Q: What are the two sequences?

A: The target is a DUF6984 family protein from Hymenobacter, possibly one domain of it: MSRPLTAKEHFLVTLLLTGTAYADQLLPCLSEQRVTEMGDGSMGSVQFYPPSVNAERRFGDAVAEVWLKDEDGMSVLVTLLVDQHGQLHELDVWKVDFSPTVNLQIPSCN

The starting design is a 66-residue minibinder: SVDEMKDTYYSMRKEVKAILKELYEELKILKDEKGFDIDVPEIIKEMIIPHQKALAKMKAEIKAAQ

This is the structural model for those sequences.
Amino acid sequence: MSRPLTAKEHFLVTLLLTGTAYADQLLPCLSEQRVTEMGDGSMGSVQFYPPSVNAERRFGDAVAEVWLKDEDGMSVLVTLLVDQHGQLHELDVWKVDFSPTVNLQIPSCN
Amino acid sequence: SVDEMKDTYYSMRKEVKAILKELYEELKILKDEKGFDIDVPEIIKEMIIPHQKALAKMKAEIKAAQ
């Protein structure tokens, strides 16, 4: 079952897109995006629900990545991926001890 | 082909995490059961560096081929 981005996910994707070649096209569309949670052990990875269910989706590019800290002090690597059409594909969240993410600390957007 | 290179890049990202998860579990045994004085998460973070360099090289090769 798909859902909209949470407020935290929205800020995180905004952070990753800002300054990239994809920002102008993708930032205005974030409020309309839907995601499904990936089975990654509650680290927080999500897959973006495609606008067309009949289109073959392939990996296109790894747009940006950033090291963040979880509330428990553990390092977390976050990567934003787009598909072959330049549309959002995956937000990959990897915590280095593979434990569930408690509260990912995201720098404020100004 | 460029598409094959992209598919390899994507699958390699997933394979690296699977390898690191197995390593994490083995290092936890050394620390918890055999008493080694090691910082397991820090070792895993250090081990991703060469994999990140390999991924960055593939990404640059993909970009050059486009």
């Amino acid at each position: 079952m798909s859902r909209p981005l949470t407020a935290k996910e929205h800020f995180l994707v905004t952070l990753l897109l800002t300054g990239t070649a994809y920002a102008d096209q993708l930032l205005p569309c974030l409020s309309e995006q839907r995601v499904t949670e990936m089975g990654d052990g509650s680290m927080g990875s999500v897959q973006f629900y495609p606008p067309s269910v009949n289109a073959e989706r392939r990996f296109g590019d790894a747009v940006a990545e950033v090291w963040l800290k979880d509330e428990d002090g553990m390092s977390v690597l976050v990567t934003l991926l787009v598909d072959q059409h330049g549309q959002l594909h995956e937000l990959d969240v990897w915590k280095v001890d593979f434990s569930p993410t408690v509260n990912l600390q995201i720098p404020s957007c100004n | 082909s460029v598409d094959e290179m992209k598919d390899t890049y994507y699958s390699m990202r997933k394979e690296v995490k699977a390898i690191l998860k197995e390593l994490y579990e083995e290092l936890k045994i050394l620390k918890d059961e055999k008493g080694f004085d090691i910082d397991v998460p820090e070792i895993i973070k250090e081990m991703i560096i060469p994999h990140q360099k390999a991924l960055a090289k593939m990404k640059a090769e993909i970009k050059a081929a486009q």

Q: Where does it sit?

A: Two binder helices lie across target strands bearing W67, W94, E90 and D92, and reach loops bearing F59 and F98. All structures and binding effects here are predictions from modelled interfaces, not measurements.

Q: In the opening round, which way does binding move with P41F and Q52L, both in binder helix 2?

A: Sharply downward, by prediction. F41 keeps proline's contact with target M74 and adds D97, while L52 meets target W94 instead of grazing E65, W67 and L77. Binder I44 loses target W94, and binder K45 loses target W67 and its hydrogen bond to S75. The helix may be displaced, but neither substitution can be blamed alone.

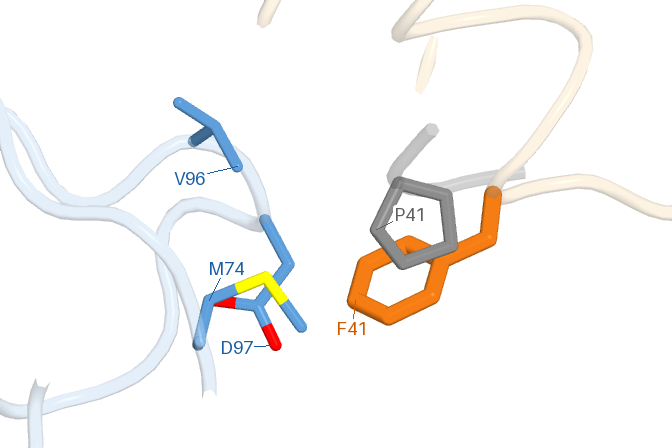
P41F near target M74, V96 and D97, with the old side chain gray, the new orange and target residues blue. In every panel, a dashed line is a polar contact in that particular model; only those that persist from model to model count as bonds in the text.

Q: Does the binder attach better after R13Y, in helix 1?

A: No, about as before in the model. Arginine forms a salt bridge with target D92 and a hydrogen bond with T79. Tyrosine hydrogen-bonds to D92 and lies against T79 and L81, which may compensate. The parent sequence, the best so far, is unchanged.

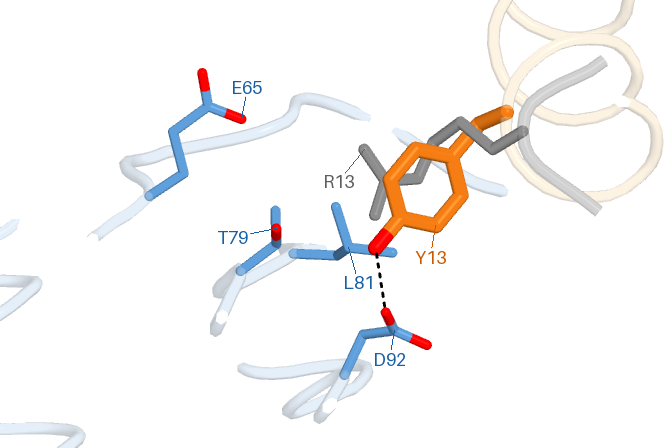
R13Y with target E65, T79, L81 and D92.

Q: Does K21D, in helix 1, gain or lose affinity?

A: It is predicted to lose a great deal. Lysine rests against target F98, whereas the variant cannot be placed reliably. Aspartate may be too short, and unwelcome near target D97.

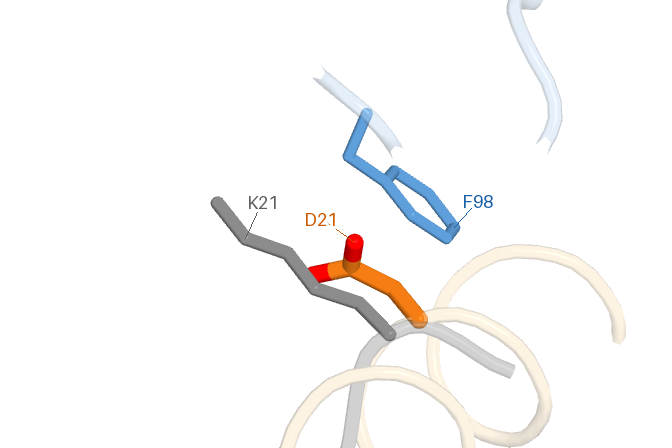
K21D laid onto the parent's pose, beside target F98.

Q: Where does Y10K, in helix 1, take binding?

A: Downward, in the prediction. Tyrosine contacts target F59 and L81 and hydrogen-bonds to E90. Lysine keeps F59 and makes a salt bridge to E90 but loses L81, and binder R13 loses its hydrogen bond to target T79. Charge pairing apparently cannot replace the ring.

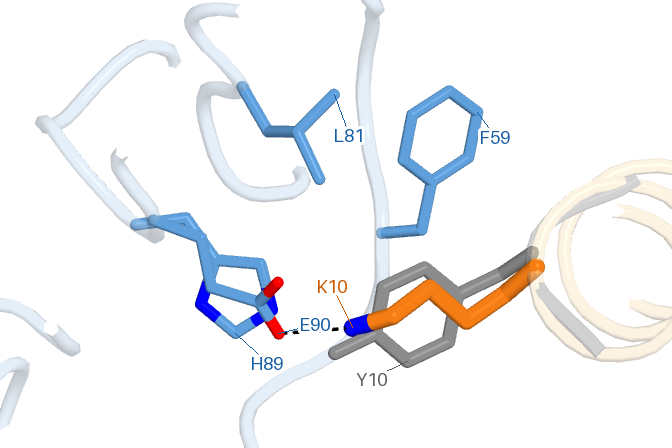
Y10K with target F59, L81, H89 and E90.

Q: Is attachment better with K6H, early in helix 1?

A: No, it is modelled as weaker. Lysine lies along target F59 and G60. Histidine hydrogen-bonds to the G60 backbone but gives up F59, suggesting that covering the aromatic ring matters more.

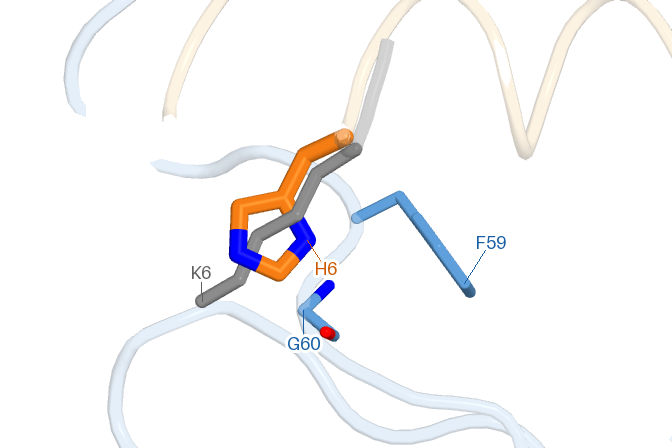
K6H beside target F59 and G60.

Q: Is affinity gained or lost with K17P, in helix 1?

A: Lost, by prediction. Lysine pairs its charge with target D92 and lays its chain against W94. Proline does neither, only brushing target F98, and may also distort the helix.

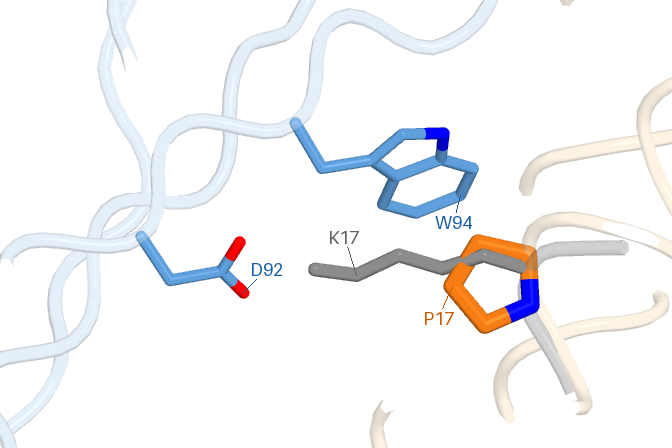
K17P near target D92 and W94.

Q: Which way does binding go with K31S, late in helix 1?

A: Predicted binding stays flat. Neither residue holds a lasting target contact. Binder R13 gains a salt bridge to target E65 without evident benefit, and the parent sequence stays.

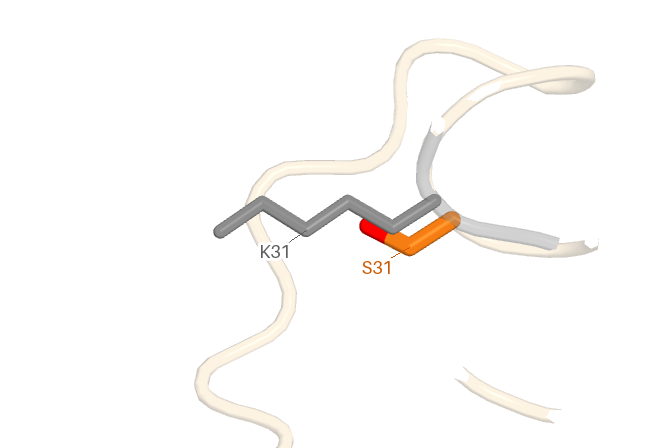
K31S, with no target residue close enough to draw.

Q: Does I44L, in helix 2, improve attachment?

A: No, the binder is expected to attach less well. Isoleucine sits against target W94, while leucine only skims V96 and D97. The two are equally large, so branching probably affects the fit.

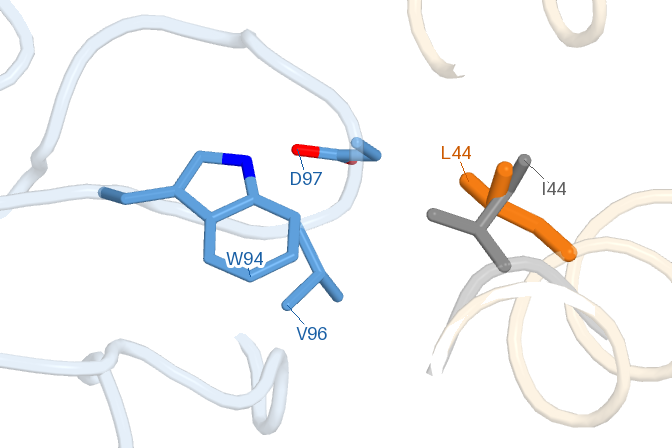
I44L with target W94, V96 and D97.

Q: Do S11N and V16A together, in helix 1, gain or lose affinity?

A: They gain predicted affinity, and this variant becomes the parent sequence. Position 11 has no stable target contact either way, and alanine lightly touches target W94 where valine had no steady partner. Binder H51 now meets target W94, and binder I44 moves from it to target V96. The helices may settle differently, though neither substitution can take sole credit.

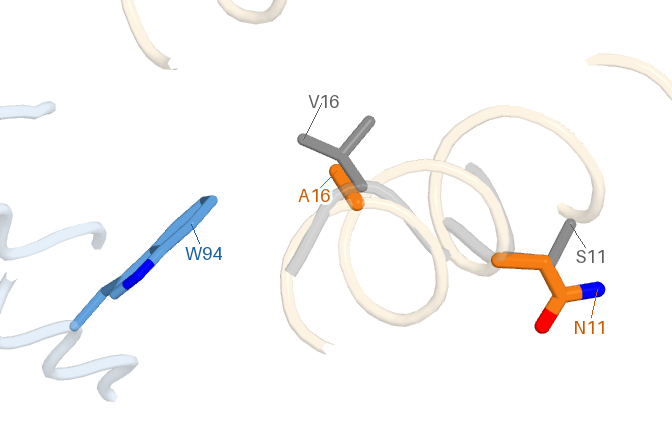
V16A and S11N, with target W94.

Q: How does binding move with K45E, in helix 2?

A: Far downward, in the model. Lysine lies against target W67 and S75 and hydrogen-bonds to S75. Glutamate keeps only the hydrogen bond, and binder H51 loses target W94. Lysine's longer, positive side chain probably suits the tryptophan ring better.

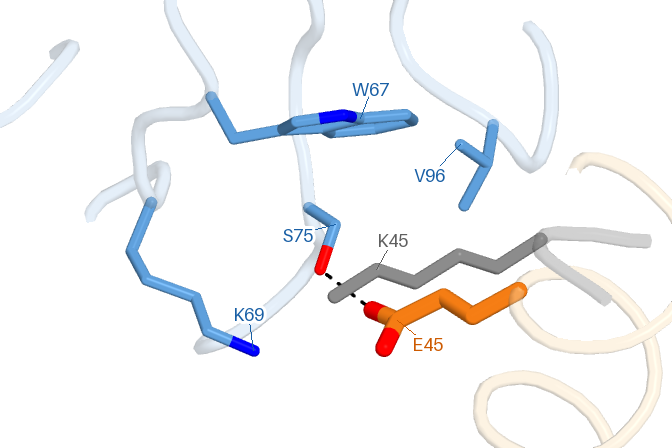
K45E with target W67, K69, S75 and V96.

Q: Does the binder attach better with D3L and L20Q, in helix 1?

A: No, it is predicted to attach much less well, with no dependable placement. In the parent sequence, D3 forms a salt bridge with target R58, and L20 covers target W94. Losing either the charge or the hydrophobic cover could be responsible.

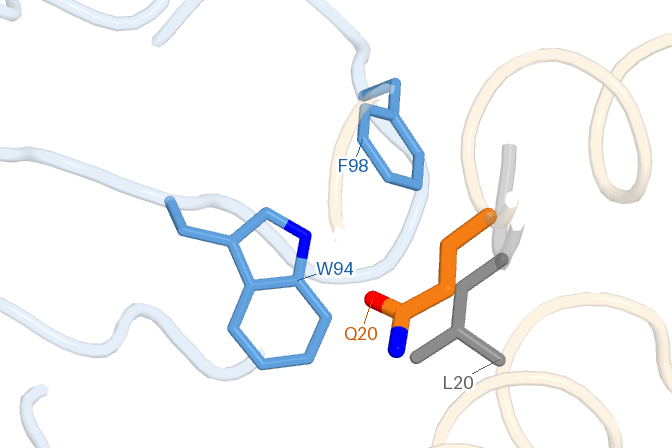
L20Q near target W94 and F98.

Q: Does K17D, in helix 1, gain or lose affinity?

A: The computed loss is large. Lysine's salt bridge to target D92 and contact with W94 give way to a negative charge close to D92, which likely repels it. Binder I44, H51 and Q52 also lose interactions.

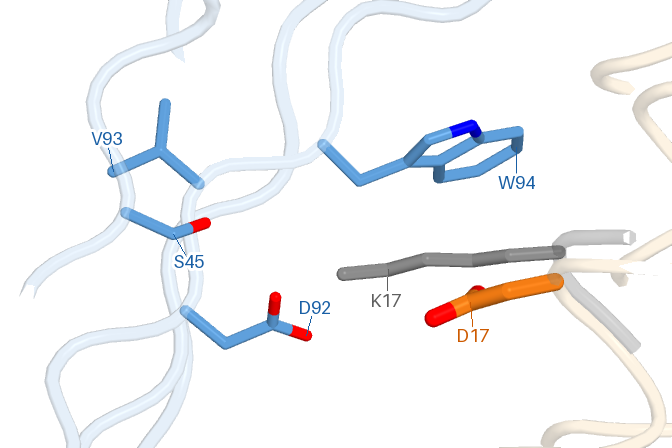
K17D with target S45, D92, V93 and W94.

Q: Which direction does binding take with P50K, in helix 2?

A: Upward, by prediction, so P50K joins the parent sequence. Neither residue steadily touches the target, but binder K45, I49 and Q52 gain contacts with target V96, W67 and E65, respectively. Removing a mid-helix proline plausibly lets the helix seat better.

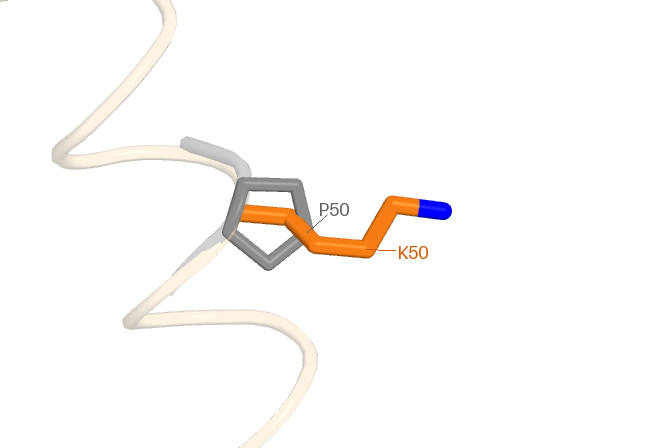
P50K, with no target residue near enough to show.

Q: Is attachment better after R13Y and K17G, in helix 1?

A: No, it is modelled as far weaker. Arginine's salt bridges to target E65 and D92 and its hold on T79 give way to tyrosine hydrogen-bonding to D92. Glycine loses lysine's salt bridge to D92 and only grazes target W94 and F98. R13Y alone changed little in an earlier parent, so K17G is the likelier cause, though losing both positive charges may compound it.

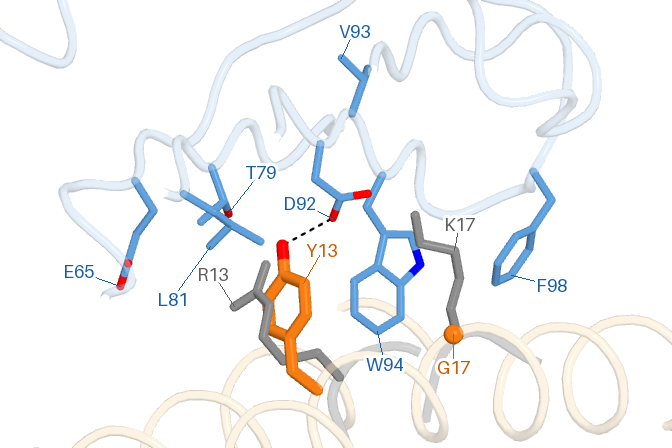
R13Y and K17G with target E65, T79, D92, W94 and neighbors.

Q: Does I48M, in helix 2, gain or lose affinity?

A: Neither, by prediction, so it is not kept. Methionine retains isoleucine's contacts with target W67 and W94 and adds L77. Nearby contacts shift, with binder I44 gaining target W94 and binder H51 losing it, so the changes may cancel.

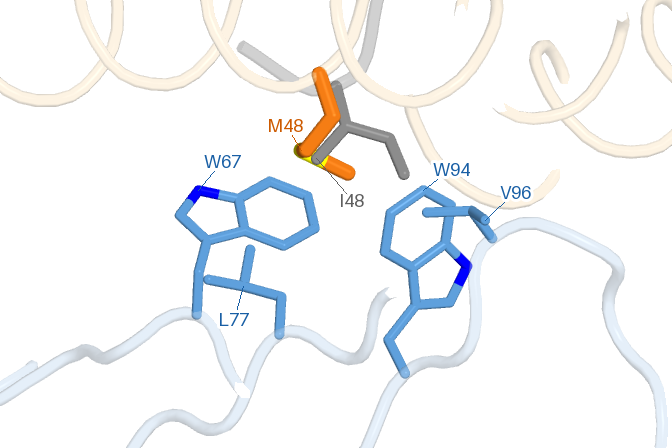
I48M with target W67, L77, W94 and V96.

Q: Where does binding go with K17H in helix 1 and Q52F in helix 2?

A: Steeply downward, in the prediction. Histidine touches target M43, W94 and F98 but lacks lysine's salt bridge to D92. Phenylalanine contacts target E65, L77 and W94 but cannot make glutamine's hydrogen bonds to E65 and W67. Both trade polar pairing for ring contacts, and their effects cannot be separated.

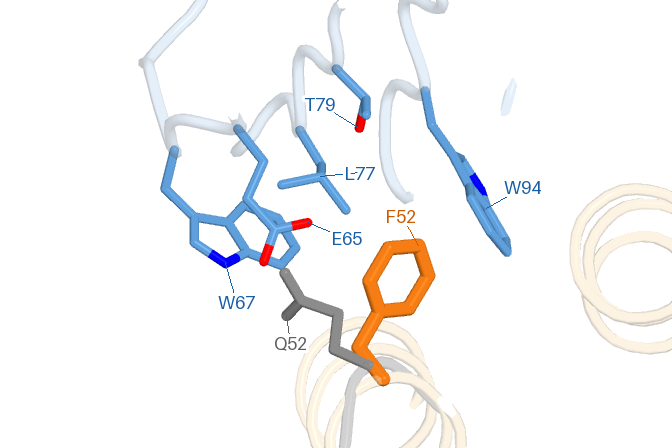
Q52F with target E65, W67, L77, T79 and W94.

Q: Which design is best overall?

A: The one carrying S11N, V16A and P50K, which has a confidently modelled interface and far better predicted binding than the start: SVDEMKDTYYNMRKEAKAILKELYEELKILKDEKGFDIDVPEIIKEMIIKHQKALAKMKAEIKAAQ

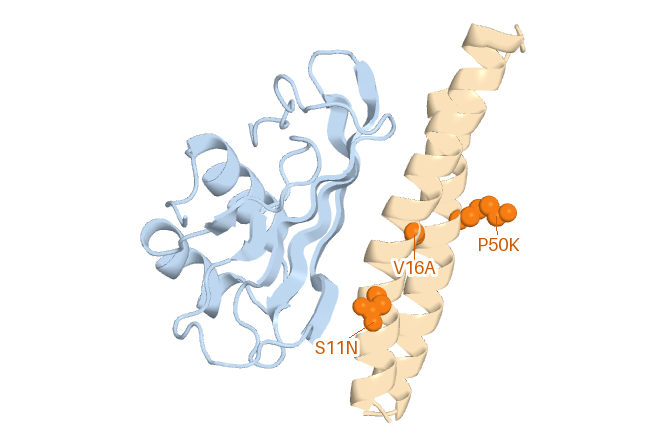
The final complex, target pale blue and binder pale orange, with side chains that differ from the start as orange spheres.

Q: What does this target want from a binder?

A: The predictions favor covering its aromatic residues while pairing with its acidic ones. In binder helix 1, that means long lysines at 6 and 21 against target F59 and F98, tyrosine at 10 spanning target F59, L81 and E90, and lysine at 17 serving both target D92 and W94. Binder position 13 accepts arginine or, with K17 present, tyrosine. Binder L20 also covers target W94, though it was never changed alone.

In binder helix 2, they favor isoleucine at 44, lysine at 45 against target W67, and isoleucine or methionine at 48 between target W67 and W94. Binder Q52 hydrogen-bonds to target E65 and W67, and its hydrophobic replacements fared poorly, though always alongside another substitution.

They disfavor acidic residues at binder positions 17, 21 and 45, and proline at 17 or 50. The predicted gains came from positions with little or no direct contact, apparently by helping the existing interface residues settle against the target.